Designing an Antibody Fv Against a DUF2969 Protein

The target is a DUF2969 domain-containing protein from Apilactobacillus, or possibly one domain of it.

Target sequence: MSKGKKNIEVTLDTQNVNGEEREVLFVGKQEVGFIRQMDEEKFEAVFDEDNVFKAKSLDEGIELLISQYNLHKG

Starting design: VH: EVQLVESGGGLVQPGGSLRLSCAASGFFLNVYYMNWVRQAPGKGLEWVGEIENPLDGLTTHYAESVKGRFTISRDDSKNSLYLQMNSLKTEDTAVYYCARDILRIKVRGGPRVLDSPWGQGTTVTVSS VL: DIVMTQTPLSLSVTPGQPASISCKSSQSLVDSDGITHLNWVLQKPGQSPQRLIYEASYRFSGVPDRFSGSGSGTDFTLKISRVEAEDVGVYYCMQDKEPLTFGQGTKLEIK

Predicted starting complex, target first:
């Protein structure tokens, strides 16, 4: 009774947009949002225009985006 | 900062029922697959069951030894995981742990894995 | 179910000496993406389990570099280059290719 899926397949792609580095998060092939570093311990996780979250680390930003994706999923 | 805390253990007679809880803090439960693992006195670790995250469909899977008797559920709005144990037997006597599954992130240069804690455990004793 | 078999089940080691623990799985732990689903877990006396190694050879954050994992397919090894007193406990190999299964555990003691 194995599913073969123990962990969510999540990908980060580093992109440079207008000189600003951001980490774009994908769940499978779907782009979910991105994370940008504002300061040493200040990150911003951008799901969409209306859902932008503060985070203390890249990892927290990743969790925030996946959590938002799961909440807005069908 | 990331923590899992089990509760609800106790002494129960064979044939009885208990419900265990696992309270998560410092992370969002709805991101992760979650597992129950148990350890009988003086014995090794034994997987009890898992529940998938909402992204993958919330399906549960169980060890053959508990199938039909135990039910795993989650309430992501309360950041909590549950184990309903029915028709308990003396061989169910153990410390019960909840454990967060790892989350693998694909990046250039190799995998990134988020921390993957285990709880402190709660003791279930099934005895007449 | 994937059966995990550890040897030895008990080790007594002089401080500063190396230790080696073997784990064999009943089937390959490599998935279709080439990921090896072998983990090592330590349970220190009176504590809950803690993760040491994932994907056969990668250390979790905070795990000292004297711990190393190796192996392929079905045969895996955990090595401790120089055992310290804090390393006492029970070591389990664990697979997560399918629903989790554990080896029997290897108890490490200082002599």
């Amino acid at each position: 009774m194995s599913k073969g899926k123990k962990n969510i397949e999540v990908t980060l792609d580093t992109q440079n947009v207008n000189g600003e580095e951001r980490e774009v998060l994908f769940v499978g092939k779907q782009e979910v949002g991105f994370i940008r570093q504002m300061d040493e311990e200040k990150f911003e996780a951008v799901f969409d225009e209306d859902n932008v979250f503060k985070a203390k680390s890249l990892d927290e930003g990743i969790e925030l985006l996946i959590s938002q994706y799961n909440l807005h999923k069908g | 900062e990331v923590q899992l805390v089990e509760s609800g253990g106790g002494l129960v007679q064979p044939g009885g029922s208990l419900r265990l809880s696992c309270a998560a803090s410092g992370f969002f439960l709805n991101v992760y697959y979650m597992n129950w693992v148990r350890q009988a006195p003086g014995k090794g670790l034994e997987w009890v069951g898992e529940i998938e995250n909402p992204l993958d469909g919330l399906t549960t899977h169980y060890a053959e030894s508990v199938k039909g008797r135990f039910t795993i559920s989650r309430d992501d709005s309360k950041n909590s995981l549950y184990l309903q144990m029915n028709s308990l037997k003396t061989e169910d006597t153990a410390v019960y742990y909840c454990a967060r599954d790892i989350l693998r992130i694909k990046v250039r240069g190799g995998p990134r894995v988020l921390d993957s804690p285990w709880g402190q455990g709660t003791t279930v004793t099934v005895s007449s | 179910d994937i059966v995990m078999t550890q040897t030895p089940l008990s080790l007594s080691v002089t401080p500063g000496q190396p230790a080696s623990i073997s784990c064999k799985s009943s089937q390959s732990l490599v998935d279709s993406d080439g990921i090896t689903h072998l983990n090592w877990v330590l349970q220190k006396p009176g504590q809950s389990p803690q993760r040491l190694i994932y994907e056969a050879s990668y250390r979790f954050s905070g795990v000292p570099d004297r711990f190393s994992g190796s192996g392929s397919g079905t045969d895996f090894t955990l090595k401790i280059s120089r055992v310290e007193a804090e390393d006492v406990g029970v070591y389990y190999c664990m697979q997560d290719k399918e629903p989790l299964t554990f080896g029997q555990g290897t108890k490490l003691e200082i002599k």

The site combines the target's lysine-rich N-terminal loop and adjoining strand, Ser2 to Leu12, with a helical surface from Leu58 to Leu71. Binder residues are marked VH or VL and numbered sequentially along each chain, not by an antibody scheme. All structures and binding outcomes here are computed, not measured.

We begin with VH N30M and Y33D. VH Asn30 hydrogen-bonds to target Ser67 and Asn70, while VH Tyr33 rests against target Lys5 and Lys6. This candidate binds better than the start: agree or disagree?

Result: Disagree; predicted binding is about equal, so the start stays. VH Met30 reaches target Leu71, VH Asp33 makes no stable contact, and the pose shifts. Gains and losses may cancel.

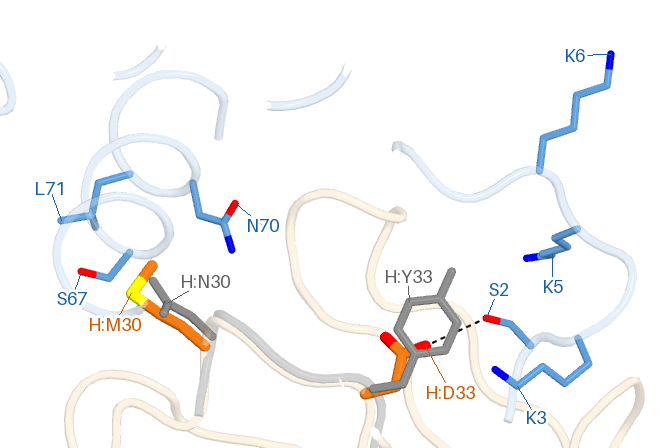
VH N30M and Y33D near target Lys5, Lys6, Ser67 and Asn70, with old side chains gray, new ones orange and target residues blue. Only one of the repeated predictions is pictured each time, with dashes for its possible hydrogen bonds; the text counts only contacts that most of the models share.

Next come VH I102Q and R104L. Both original residues graze target Asn7, and the arginine also grazes Ile8 and Val10. Binding stays about the same: true or false?

Result: True, as modelled, and neither is kept. VH Gln102 has no lasting contact and VH Leu104 only brushes target Val10, suggesting peripheral positions.

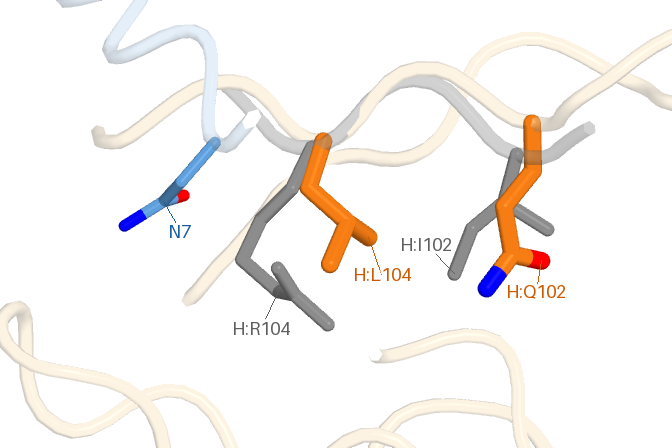
VH I102Q and R104L near target Asn7.

VH R104K changes that same arginine, while VL L100I replaces a leucine skimming target Lys6. Is this bad news for binding?

Result: No, the prediction is neutral, and the start remains. The pose shifts and VH Tyr33 stops packing against target Lys6, apparently at little cost.

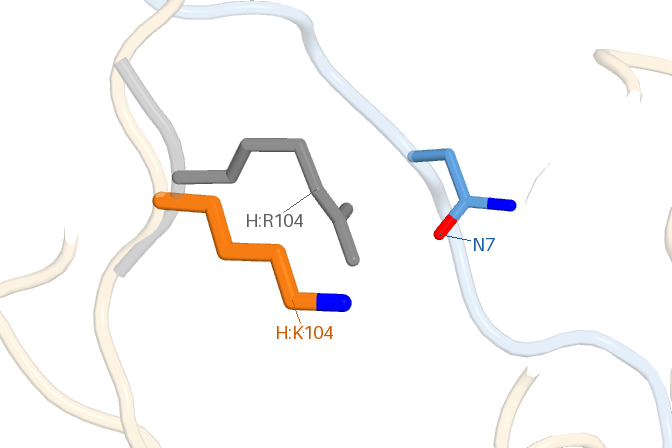
VH R104K near target Asn7.

Consider VH V31S and Y33S. The valine sits against target Ile66 and Ser67, the tyrosine against target Lys5 and Lys6. Does the candidate gain or lose affinity?

Result: It gains predicted affinity, and both mutations carry forward. VH Ser31 hydrogen-bonds to the target backbone at Glu63 and Ser67. VH Ser33 loses contact, but VH Asn53, Pro54 and Leu55 now engage target Asn70. Smaller side chains may let CDR-H2 settle against the helix, though neither mutation can be credited alone.

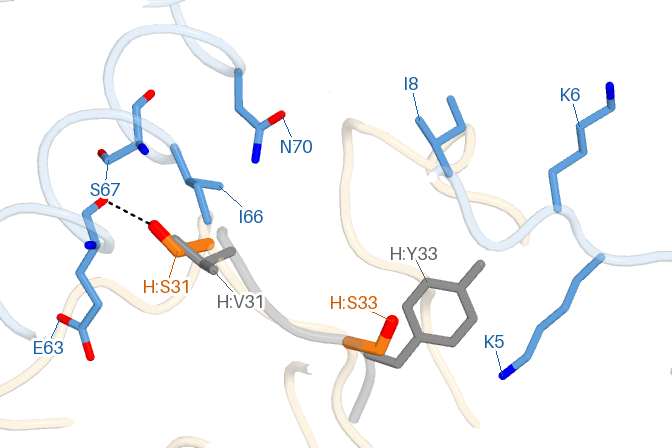
VH V31S and Y33S near target Lys5, Lys6, Glu63, Ile66 and Ser67.

Now take VH N53T, P54A and V107L. The asparagine and proline contact target Asn70, and the valine touches target Leu12. Where does this candidate stand against the best design so far?

Result: Behind it in predicted binding, so it is dropped. VH Leu107 still meets target Leu12, but VH Thr53 and Ala54 both release target Asn70, which probably explains the loss.

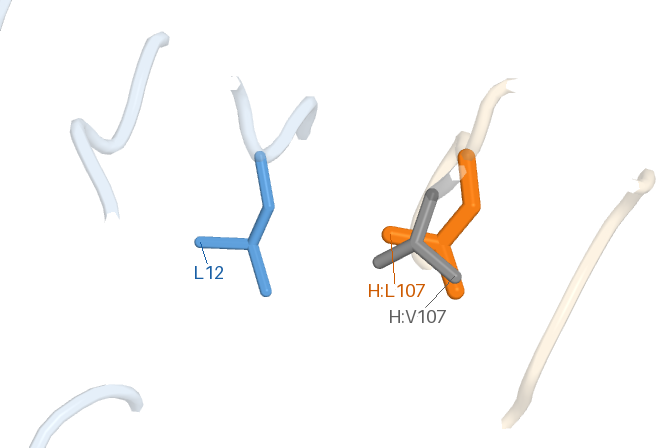
VH V107L beside target Leu12.

VH Leu114 lies against target Asp59. What happens to binding with VH L114F?

Result: Predicted binding increases, and the mutation is kept. VH Phe114 retains target Asp59 and adds Ile62. The larger ring plausibly covers more of the helix's nonpolar surface.

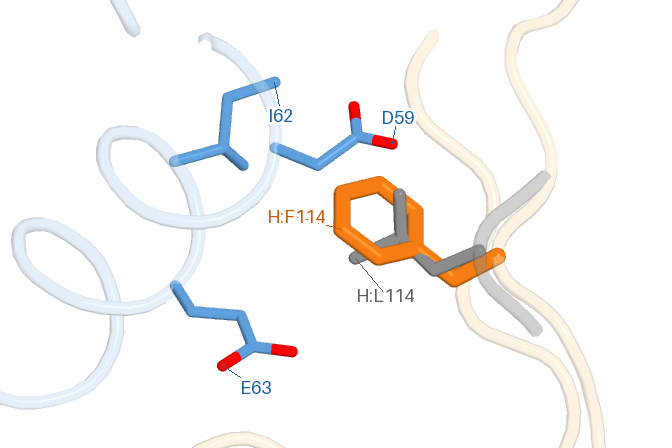
VH L114F beside target Asp59, Ile62 and Glu63.

VH P54G removes the proline ring resting on target Asn70. This beats the best design so far: agree or disagree?

Result: Disagree; it is predicted to bind worse, and proline stays. VH Gly54 makes a backbone hydrogen bond to target Lys73, while VH Asn53 trades its side-chain bond to target Asn70 for a backbone one. Glycine may leave the loop too flexible.

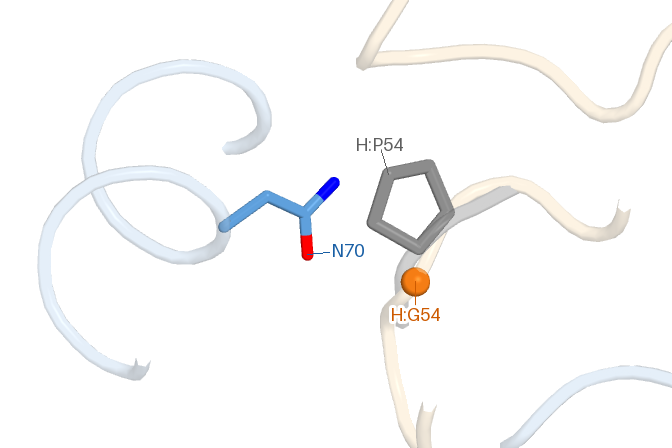
VH P54G beside target Asn70.

Next are VH F28I and E52L. The phenylalanine covers target Glu63, Leu64 and Ser67, and the glutamate scarcely reaches target Lys5. Binding is about unchanged: true or false?

Result: False; modelled binding improves, and both are adopted. VH Ile28 keeps those contacts and adds a backbone hydrogen bond to target Glu63, while VH Leu52 leans on target Lys5, perhaps using lysine's hydrocarbon stem. Either could be responsible.

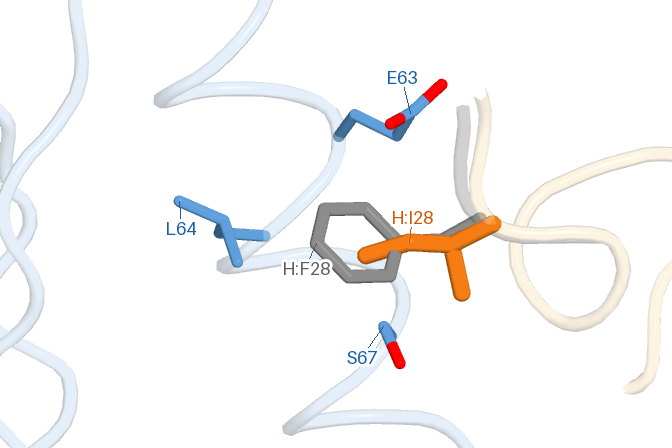
VH F28I beside target Glu63, Leu64 and Ser67.

Try VH N30M with P54L. The asparagine hydrogen-bonds to target Ser67 and Asn70, and the proline also touches that Asn70. Is this bad news?

Result: Yes, predicted binding suffers greatly, and the pair is discarded. No reliable pose emerges, so contacts cannot explain it. Methionine was tolerated earlier in another combination, which casts suspicion on losing the proline without proving it.

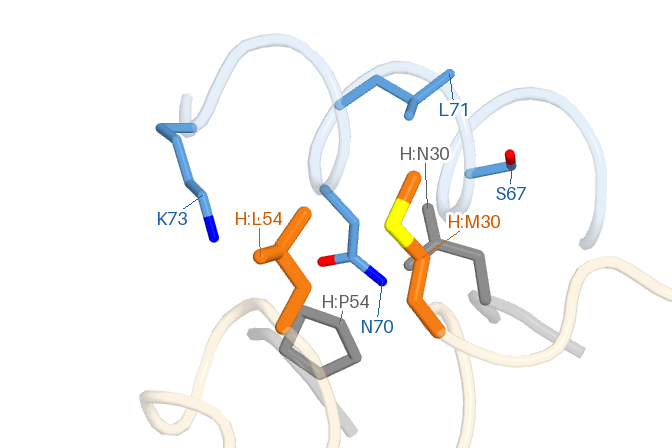
VH N30M and P54L laid onto the earlier design's pose, near target Ser67, Asn70, Leu71 and Lys73.

VH Asp56 touches target Lys6 and hydrogen-bonds to the backbone of target Ile8. Does VH D56N gain or lose affinity?

Result: It loses a great deal of predicted affinity and is set aside. VH Asn56 bonds to the target backbone at Asn7 and Ile8 but leaves Lys6. VH Leu52 loses target Lys5, and VH Asn53 its bond to target Asn70. In this setting, the negative charge may help hold the lysine-rich loop.

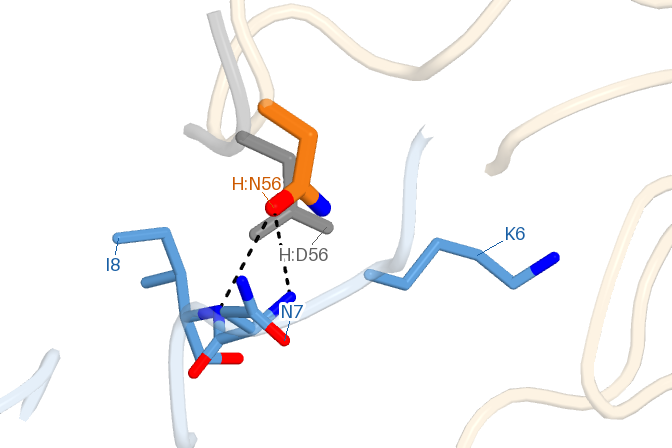
VH D56N beside target Lys6, Asn7 and Ile8.

Now pair VH D56N with VH R112I. The aspartate contacts target Lys6 and Ile8, while the arginine touches target Leu58 and forms a salt bridge with Asp59. Where does this stand against the best design so far?

Result: Behind it, by prediction, so it is not kept. VH Asn56 holds only its bond to target Ile8, and VH Ile112 merely brushes target Leu12, Leu58, Asp59 and Ile62. Nothing here seems to repay the two lost charges.

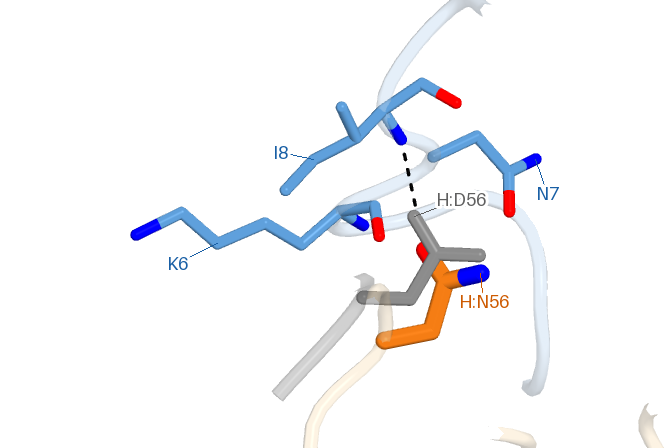
VH D56N, from the pairing with R112I, beside target Lys6, Asn7 and Ile8.

Suppose VH D56N comes instead with VL E98G, replacing a glutamate that grazes target Ser2. What happens to binding?

Result: Computed binding falls sharply, and the pair is dropped. VH Asn56 touches target Lys6 but loses the Ile8 bond, and VL Gly98 skims target Lys5. VH Asn53 again loses its bond to target Asn70, suggesting a disturbed CDR-H2.

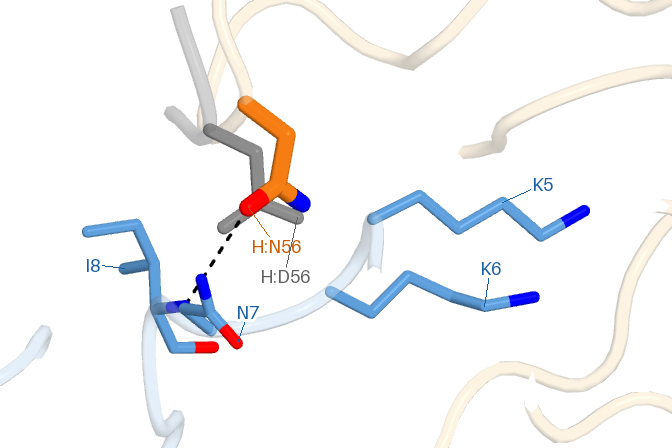
VH D56N beside target Lys5, Lys6, Asn7 and Ile8.

Consider VH S31A and I105P. The serine bonds to the target helix backbone and touches Ile66; the isoleucine meets target Val10 and Ile62. This candidate binds better: agree or disagree?

Result: Disagree; predicted binding is about equal, and neither is adopted. Both new residues preserve the packing. The serine's hydrogen bonds vanish, so they may be dispensable.

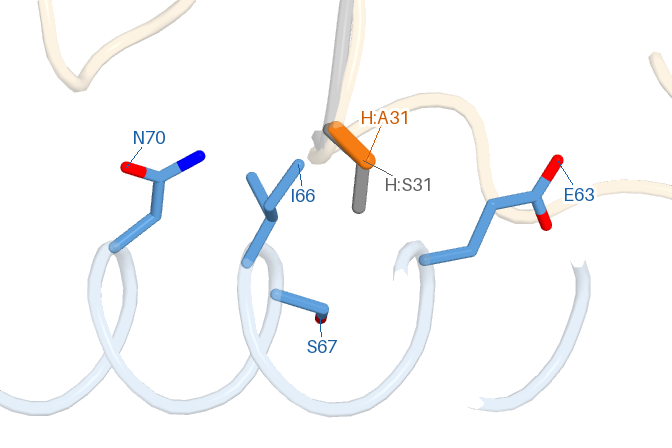
VH S31A beside target Glu63, Ile66, Ser67 and Asn70.

Now combine VH S31V, D56N and R112I. The serine bonds to target Glu63 and Ser67, the aspartate to target Ile8, and the arginine pairs with target Asp59. This roughly equals the best design so far: true or false?

Result: False; it is predicted to bind better, and all three carry forward. VH Val31 nestles against target Glu63, Ile66 and Ser67, VH Asn56 against target Lys5, Lys6 and Ile8, and VH Asn30 gains a hydrogen bond to target Asn70. The other two mutations lost ground without valine, so restoring it makes the difference in this background. Its branched side chain may seat the neighbouring loops more snugly.

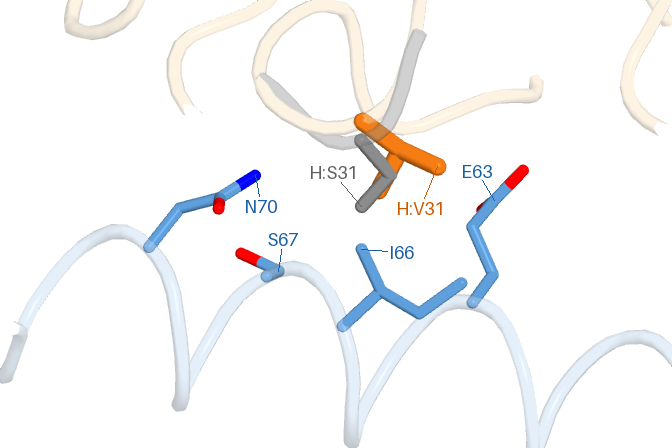
VH S31V beside target Glu63, Ile66, Ser67 and Asn70.

VL Asp96 currently has no stable contact with the target. Is VL D96A bad news?

Result: No, the prediction is neutral, and aspartate stays. Alanine makes no lasting contact either, probably why little changes.

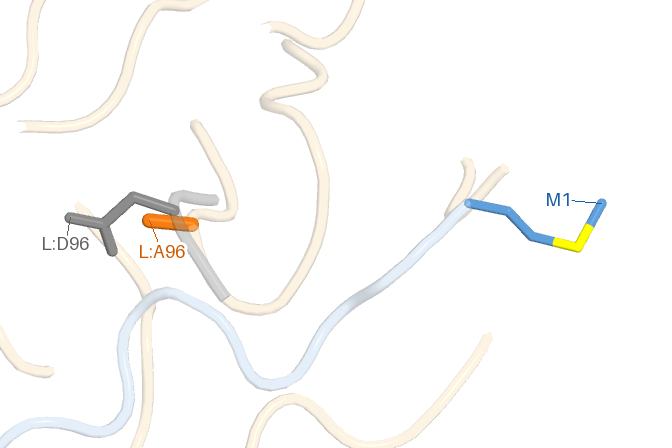
VL D96A near target Met1.

Take VH N30Y, Y32W and I105T. The asparagine engages target Ser67 and Asn70, the tyrosine target Glu63, and the isoleucine target Val10, Thr11 and Ile62. Is affinity gained or lost?

Result: Predicted affinity drops steeply, and none is kept. VH Tyr30 loses the hydrogen bonds to target Asn70, VH Trp32 bonds to target Glu63 without packing there, and VH Thr105 retains only target Val10. Extra bulk at the helix and reduced nonpolar contact could both contribute.

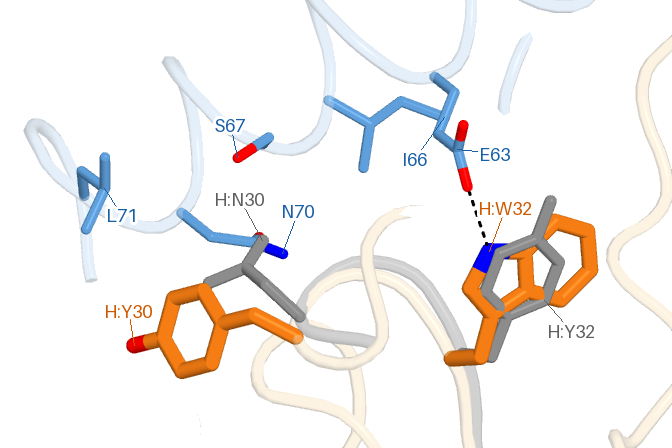
VH N30Y and Y32W near target Glu63, Ile66, Ser67, Asn70 and Leu71.

Consider VH F114N with VL E98W. The phenylalanine covers target Asp59 and Ile62, and the glutamate brushes target Ser2 and Lys3. Where does this candidate stand?

Result: Behind the best design so far in modelled binding, so it is dropped. Neither new residue holds a contact. Losing the aromatic ring is the likelier cause, though it is not isolated here.

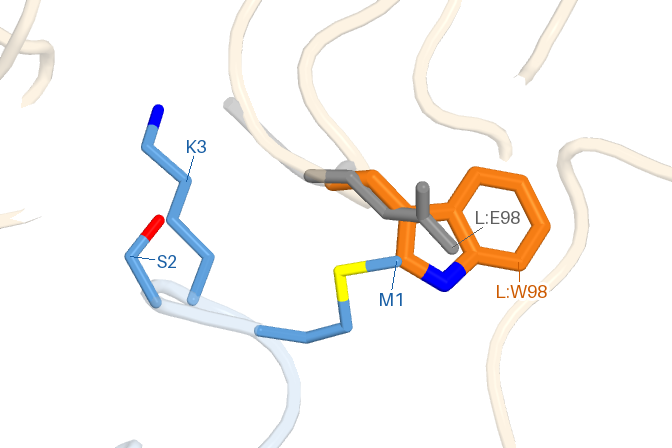
VL E98W near target Met1, Ser2 and Lys3.

The overall best design carries VH F28I, Y33S, E52L, D56N, R112I and L114F, with VH Val31 restored and VL unchanged. It is predicted to bind far better than the start, through a confidently modelled interface.

Final design: VH: EVQLVESGGGLVQPGGSLRLSCAASGFILNVYSMNWVRQAPGKGLEWVGEILNPLNGLTTHYAESVKGRFTISRDDSKNSLYLQMNSLKTEDTAVYYCARDILRIKVRGGPIVFDSPWGQGTTVTVSS VL: DIVMTQTPLSLSVTPGQPASISCKSSQSLVDSDGITHLNWVLQKPGQSPQRLIYEASYRFSGVPDRFSGSGSGTDFTLKISRVEAEDVGVYYCMQDKEPLTFGQGTKLEIK

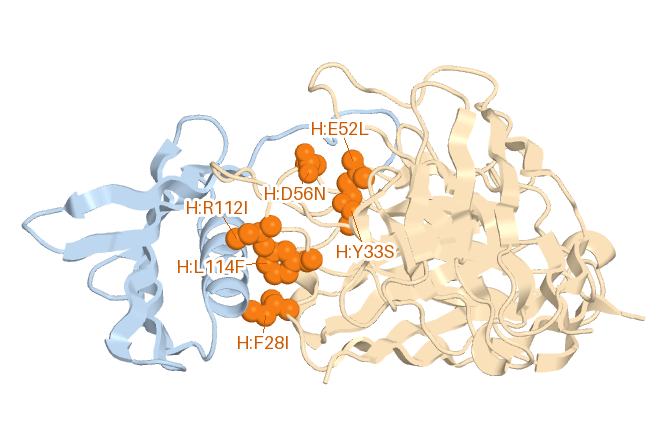
The final complex, with the target pale blue, the binder pale orange and side chains that differ from the start as orange spheres.

So what does this target want? Along its helix, the predictions favor nonpolar packing from VH Ile28, Val31 and Phe114, with hydrogen bonds from VH Asn30 to target Asn70 and from VH Tyr32 to target Glu63. They also favor a rigid VH Pro54 beside the nonpolar VH Leu55.

Along the target's loop and strand, the favored design has a small residue at VH 33, VH Leu52 against target Lys6, and nonpolar VH Ile105 and Val107 against target Val10 and Leu12. VH Asp101 and Lys106 form salt bridges with target Lys6 and Glu9, and VH Lys106 also pairs with the strand's backbone, though neither position is tested by mutation.

The predictions argue against replacing VH Pro54, and against combinations that put bulky rings at VH 30 and 32 or small polar residues at VH 105 or 114. Context matters too: VH Asn56 is disfavored alongside VH Ser31, and comes out ahead only together with VH Val31 and Ile112.